# Designing a minibinder against an ArsR-type helix-turn-helix protein

The target is an HTH arsR-type domain-containing protein from Gammaproteobacteria.

Target sequence: MENDERLDAVFFALSDKRRRLLLAELAAGPRSVSELATITGMKLSATSKHIALLEAGSLLFKTRHKREVYCHLNFDVWQEVTSYIAMHAKFWSGRIDELEAHLKDTGAR

Starting binder: MSEEERIAARLDEIAEDLGRRAREGRSPAEIVERADEYGEDDPILLILALIIAIQAIILRRRRSQ

Predicted structure:
């Protein structure tokens, strides 16, 4: 499953306040590692470590422009995972409603 | 009220609030912190609120371009 691995990556990212903040800043625009460190108030080494974790999960990618490296939110992965989560939330709610109706119909157990 | 209706109403409230904060020019940190508050006691709601928060920031970025 690619969805399970990508879902794990999103939950991993969202489970840490620092990584959530990094994702939110990248949603607002491309940023260098030093800019992210400044914006988040983290040391550069910690910022680099969290960025590497997000990159390993494919939630961000890097580009090089001249001598600078910019981090970008991977919108394709983000959009795929959020669509999957939204569909499954509706699916579970609908199944709960159907189960309740079924139990009423068969309440003569 | 059905569970689906409760979830939908809660998500509408969150989307309205976080969208408004984004349109008001709140920082990404402020928007995410608000989402954290919605999910303080509910890990599913936390995930959904954070997704909404990041989406609101993305939409603001697109409008400013």
């Amino acid at each position: 499953m690619e969805n399970d691995e990508r879902l794990d990556a999103v939950f991993f990212a969202l489970s840490d306040k620092r990584r959530r903040l990094l994702l939110a800043e990248l949603a607002a625009g491309p940023r260098s590692v030093s800019e992210l460190a400044t914006i988040t108030g983290m040391k550069l080494s910690a910022t680099s470590k969290h960025i590497a974790l997000l990159e390993a999960g494919s939630l961000l990618f890097k580009t090089r422009h001249k001598r600078e490296v910019y981090c970008h939110l991977n919108f394709d992965v983000w959009q795929e995972v959020t669509s999957y989560i939204a569909m499954h939330a509706k699916f579970w709610s609908g199944r709960i409603d159907e189960l309740e109706a079924h139990l009423k119909d068969t309440g003569a157990r | 009220m059905s569970e689906e209706e409760r979830i939908a109403a809660r998500l509408d409230e969150i989307a309205e609030d976080l969208g408004r904060r984004a349109r008001e020019g709140r920082s990404p940190a402020e928007i995410v912190e608000r989402a954290d508050e919605y999910g303080e006691d509910d890990p599913i709601l936390l995930i959904l609120a954070l997704i909404i928060a990041i989406q609101a920031i993305i939409l603001r970025r697109r409008r400013s371009q």

All structures here are models, and every effect on binding is a prediction drawn from them, not a measurement.

## Step 1: E4Y, P28Y, L50F, I54V

With E4Y, P28Y, L50F and I54V together, predicted binding is greatly reduced. In the starting binder, Glu4 meets target Ser93, Pro28 lies against Ala24 and Glu25, Leu50 against Leu14 and Arg20, and Ile54 against Leu23 and Trp78. The variant cannot be placed reliably. New aromatic rings may crowd the interface, but no single change can be blamed. The starting design remains the baseline.

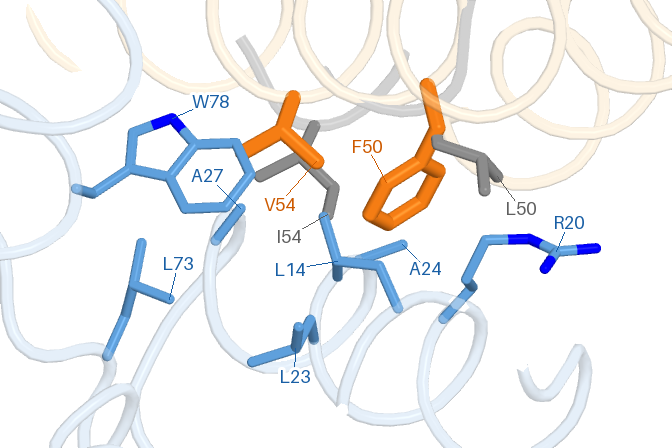
L50F and I54V near target Leu14, Arg20, Leu23 and Trp78, with old side chains gray, new ones orange and target residues blue. Here and below, any dashes link polar atoms that lie close in one sampled model; only those that persist from model to model count as bonds in the text.

## Step 2: R62L

R62L leaves predicted binding essentially unchanged. Binder Arg62, on helix 3, has no lasting contact, and leucine only grazes target Phe75. The binder shifts and its Arg61 hydrogen-bonds to the backbone of target Leu26, without a net benefit. The change is dropped.

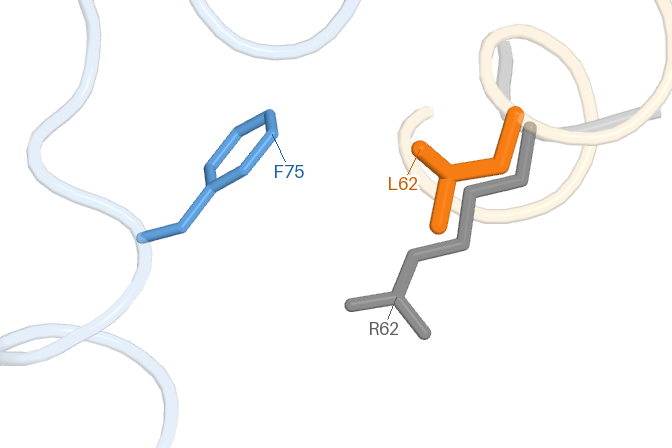
R62L beside target Phe75, with the old binder overlaid on the new pose.

## Step 3: L48Q

L48Q is strongly disfavored by the calculation. Binder Leu48 only brushes target Ile85. Glutamine meets target Trp92 instead, as the binder moves and its Glu4 leaves Ser93. So light an original contact hardly explains the penalty; perhaps a polar amide unsettles this hydrophobic stretch of helix 3. Leu48 stays.

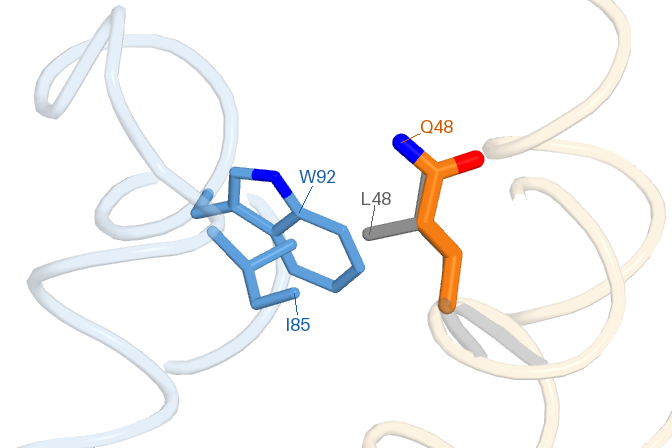
L48Q with target Ile85 and Trp92, the old binder overlaid on the new pose.

## Step 4: L50A

On making L50A, predicted affinity rises. Binder Leu50 touches target Leu14 and Arg20, whereas alanine keeps only Arg20. The binder resettles, bringing its Leu46 against Arg20 and its Ile51 against Leu14, while giving up contacts with target Ser93, Thr82 and Gly29. A smaller side chain probably lets helix 3 seat more comfortably. This becomes the baseline.

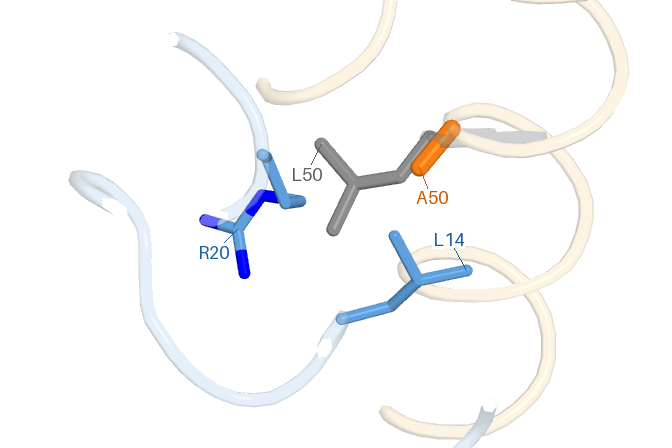
L50A beside target Leu14 and Arg20.

## Step 5: R61W

R61W makes little difference to computed binding. Binder Arg61 rests on target Ala28 and Phe75, and tryptophan retains just Ala28. In the shifted pose, binder Arg62 takes over Phe75 and Val32 meets target Ala24, which may offset the loss. The baseline stands.

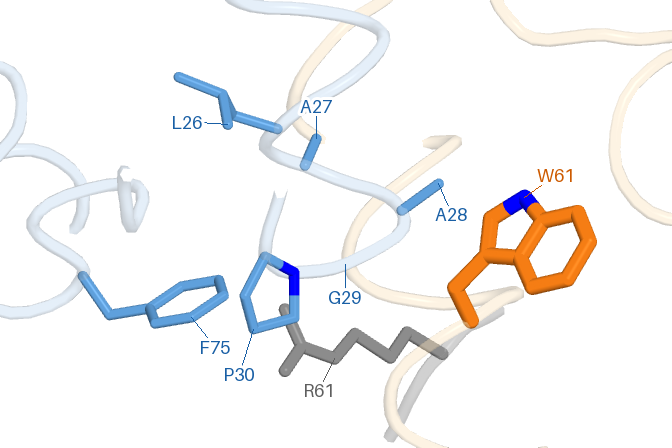
R61W with target Leu26 through Pro30 and Phe75.

## Step 6: E40I, P43K, L46V, I58L

The variant carrying E40I, P43K, L46V and I58L is a much poorer predicted binder. Binder Glu40 and Pro43 have no persistent target contacts, but Leu46 meets target Arg20 and Ile58 nestles among Ala27, Leu73, Phe75 and Trp78. No dependable binding arrangement emerges. Either altered packing or a disturbed start to helix 3 could be responsible. All are discarded.

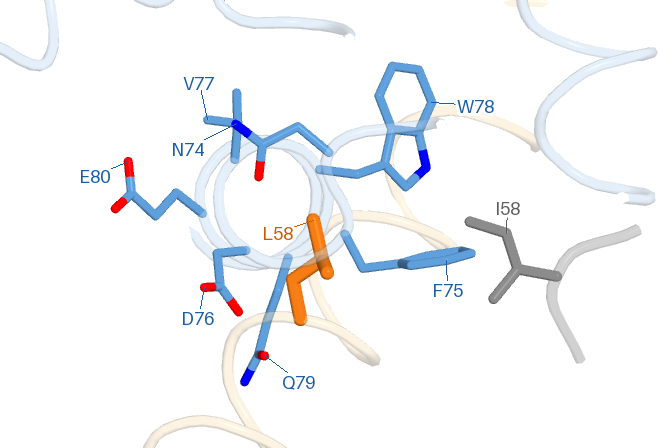
I58L near target Asn74 through Glu80, with the variant overlaid on the earlier design's pose.

## Step 7: E3N, I7L, L46Q, I47L

After E3N, I7L, L46Q and I47L, predicted affinity holds about level. Binder position 3 stays out of contact, and position 7 loses target Trp92. Gln46 still lies along target Arg20, and Leu47 covers Phe11 and Leu14 as isoleucine does, suggesting some freedom in side-chain shape. A shift also brings binder Val32 to target Leu21. Nothing is carried forward.

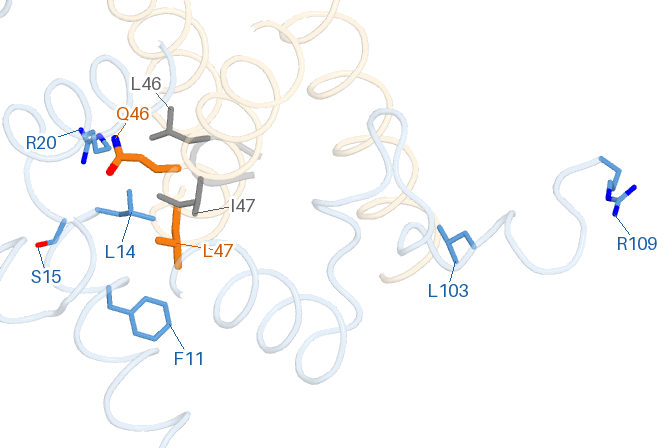
I47L and L46Q with target residues including Phe11, Leu14, Ser15 and Arg20.

## Step 8: I44K

With I44K, computed binding is about the same. Neither isoleucine nor lysine at binder position 44 holds a target contact, which probably explains why a charge is tolerated. The baseline keeps Ile44.

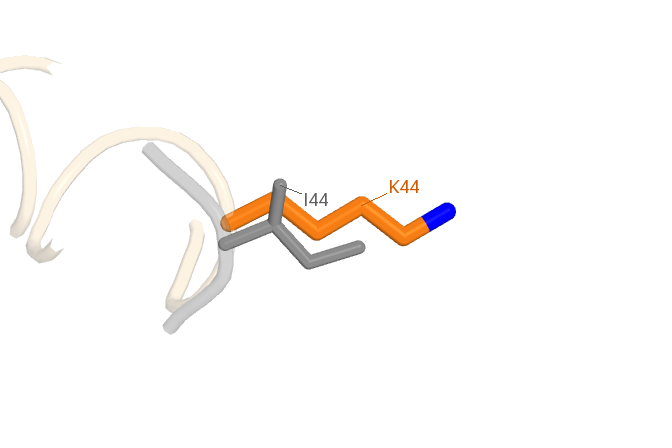
I44K, with the old binder overlaid on the new pose and no target residue near enough to draw.

## Step 9: E3D, D36E, I44M, R61F

The combination of E3D, D36E, I44M and R61F is neither favored nor disfavored. Binder position 3 again makes no contact. On helix 2, Asp36 forms a salt bridge with target Arg20, and the longer glutamate reaches Lys17 too. Binder Met44 finds target Phe11 and Val32 meets Ala24, while Phe61 keeps Ala28 but loses Phe75. The added contacts bring no net gain, and the baseline is retained.

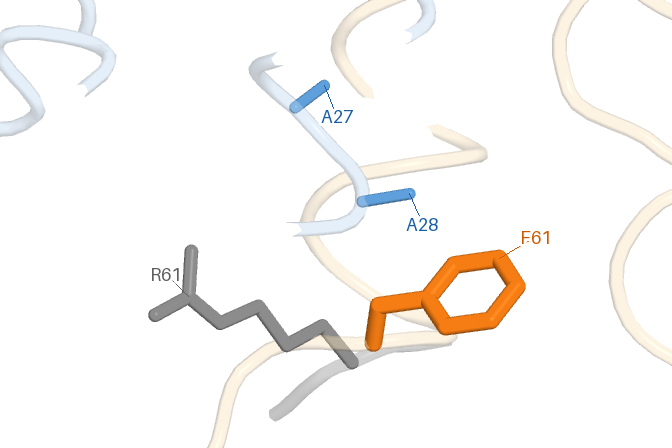
R61F beside target Ala27 and Ala28, with the old binder overlaid on the new pose.

## Step 10: V32M, I44K, R61W, R62L

When V32M, I44K, R61W and R62L are combined, predicted binding is improved. Binder Val32 only skims target Arg20 and Ala24, whereas the longer, flexible methionine settles against both. Lys44 remains out of contact. Trp61 keeps arginine's partners, target Ala28 and Phe75, extends over the Gly29–Pro30 loop and hydrogen-bonds to the Ala28 backbone. Position 62, previously unengaged, now sets leucine against target Phe75 and His102.

I44K, R61W and R62L are each neutral alone, and V32M is untested alone, so the gain may come from methionine, from cooperation among the changes, or both. The whole set enters the baseline.

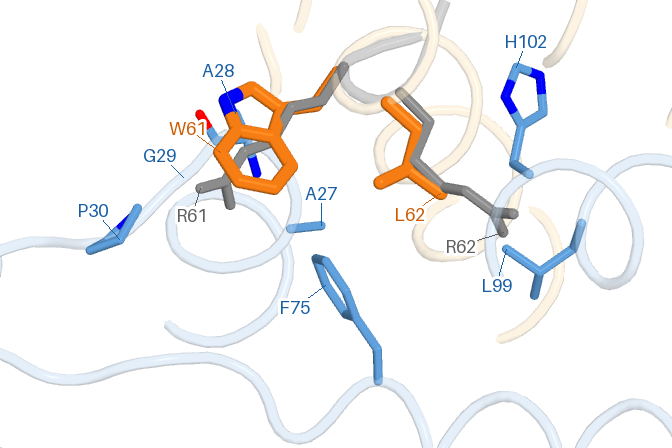
R61W and R62L with target Ala27 through Pro30, Phe75, Leu99 and His102, the old binder overlaid on the new pose.

## Step 11: G19L, M32A, Q55L, W61R

Computed binding goes down with G19L, M32A, Q55L and W61R. Binder Leu19 newly reaches target Phe91 and Trp92, Leu55 adds Trp92 to glutamine's Thr82 contact, and helix 1 gains further contacts nearby. However, Ala32 loses target Arg20 and scarcely reaches Ala24. Arg61 retains Ala28 and hydrogen-bonds to the Ala27 backbone, but gives up Gly29, Pro30 and Phe75. These losses plausibly outweigh the gains. The step 10 baseline remains.

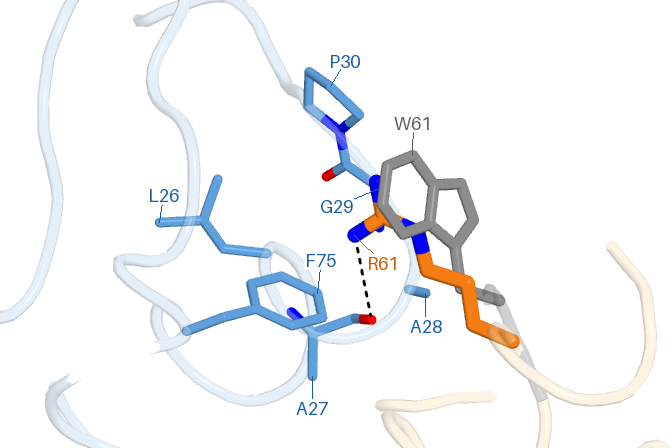
W61R with target Leu26 through Pro30 and Phe75.

## Step 12: D12L, E16D, I58D, L59Y

Under D12L, E16D, I58D and L59Y, predicted affinity falls sharply. The binder shifts: position 12 moves from the fringe of target Phe91 to Arg95, Glu98 and Leu99, while position 16 stays unengaged. Asp58 keeps only Phe75 of isoleucine's partners. Position 59 leaves target Glu98 and Leu99 for Ala27 through Gly29 and Phe75, and binder Trp61 loses Ala28 and Gly29. A carboxylate in the hydrophobic site of Ile58 is a likely cause, though it is not isolated. None is kept.

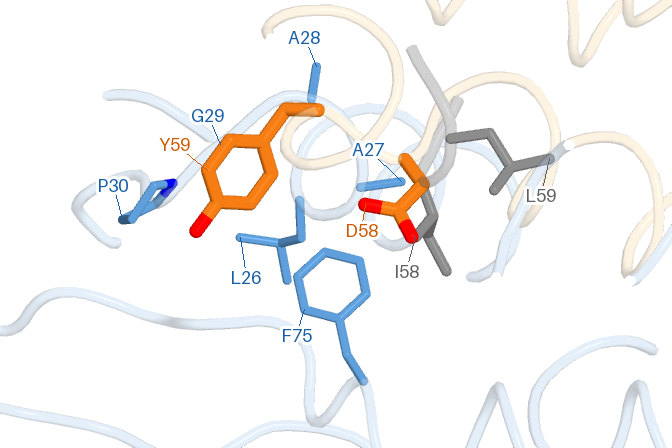
L59Y and I58D with target Leu26 through Pro30 and Phe75, the old binder overlaid on the new pose.

## Step 13: A8L, M32S, I51V, L62R

A8L, M32S, I51V and L62R together yield a poorer predicted binder. Binder Leu8 firms up contact with target Ala89 and adds Trp92, but Ser32 only brushes the surface methionine covers. Val51 retains target Trp78 and Val81 and gains Ile85, yet loses Val10 and Leu14. Arg62 keeps Phe75 and trades His102 for hydrogen bonds to the Leu26 and Ala27 backbone, while binder Trp61 loses Pro30 and Phe75. Thinner nonpolar packing may explain the decline. The baseline holds.

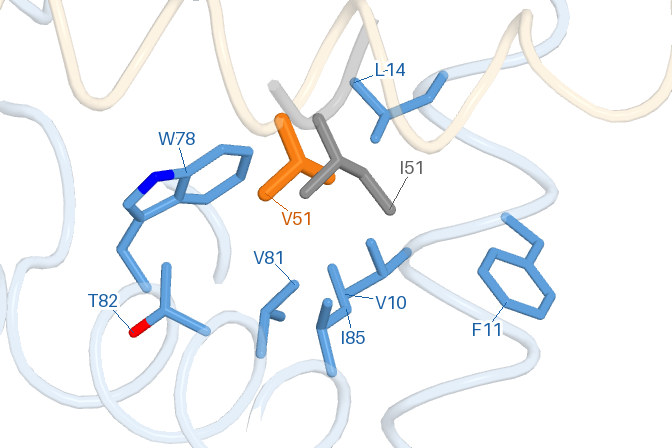
I51V among target Val10, Phe11, Leu14, Trp78, Val81, Thr82 and Ile85.

## Step 14: I58V

For I58V, predicted binding is effectively unchanged. The shorter binder side chain keeps target Ala27 and Phe75 but not Leu73 or Trp78, and binder Leu62 slips off Phe75. The site apparently tolerates a smaller branched, nonpolar residue. Ile58 stays.

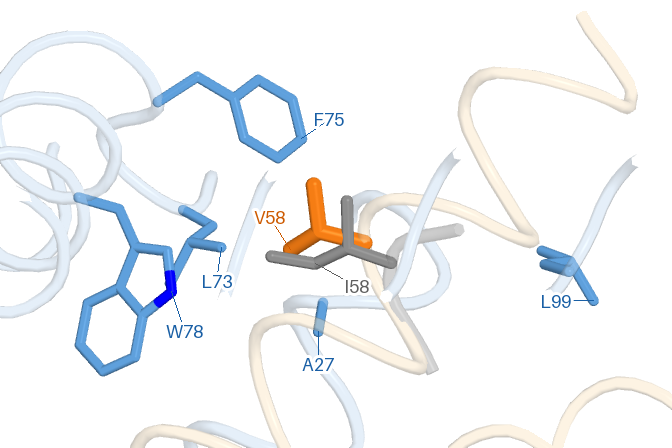
I58V among target Ala27, Leu73, Phe75, Trp78 and Leu99.

## Step 15: A9R

A9R has no appreciable effect on predicted affinity. Binder position 9, on helix 1, has no sustained target contact as either residue. Binder Leu46 loses target Arg20 at no evident cost. The change is not adopted.

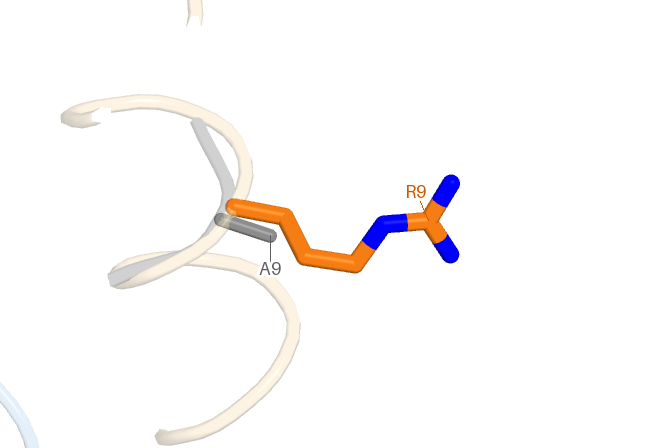
A9R, with the old binder overlaid on the new pose and no target residue within drawing range.

## Step 16: M32W

With M32W, computed binding goes down steeply. Tryptophan touches target Arg20 and Ala24 as methionine does, but binder Pro28 leaves target Ala24 and Glu25, and binder Asp36 loses its salt bridge to Arg20. The rigid, bulky ring probably wedges helix 2 away. New contacts from binder Ile51 to target Phe11 and from Ile54 to Ala24 do not compensate. Met32 stays.

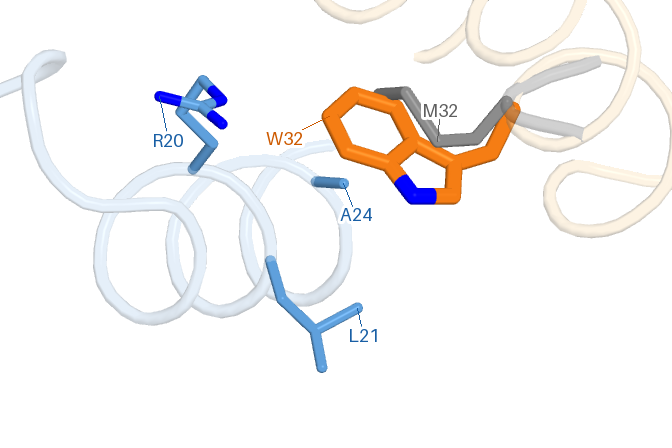
M32W near target Arg20, Leu21 and Ala24, with the old binder overlaid on the new pose.

## What the target wants from a binder

The best design is that of step 10, carrying V32M, I44K, L50A, R61W and R62L. It is a far better predicted binder than the start, with a confidently modeled interface.

Final binder: MSEEERIAARLDEIAEDLGRRAREGRSPAEIMERADEYGEDDPKLLILAAIIAIQAIILRWLRSQ

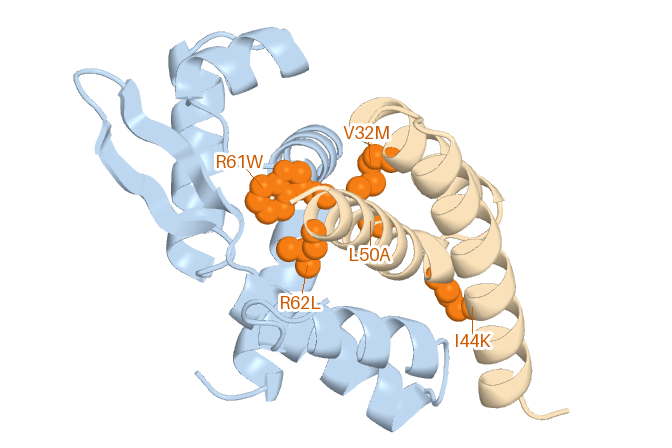
The final complex, with the target pale blue, the binder pale orange and side chains that differ from the start as orange spheres.

The predictions favor a largely nonpolar face on binder helix 3. Ile47, Ile51, Ile54, Ile57 and Ile58 cover a surface that includes target Phe11, Leu14, Leu23, Ala27, Phe75 and Trp78. Within this face, small alanine is preferred to leucine at 50, leucine is strongly preferred to glutamine at 48, and valine is tolerated at 58. Near the helix's end, Trp61 covers the target's Ala28–Pro30 stretch and shares Phe75 with Leu62, although neither substitution helps alone. Binder Arg63 adds a salt bridge to target Glu98.

On helix 2, the calculations favor keeping Pro28 against target Ala24 and Glu25, an acidic residue at 36 facing Arg20, and a flexible, medium-sized side chain such as methionine at 32. Binder positions 9 and 44 accept positive charge with little predicted effect.

The clearest changes to avoid are tryptophan at 32 and glutamine at 48. Alanine or serine at 32, phenylalanine at 50 and aspartate at 58 are also suspect, but appear only alongside other changes.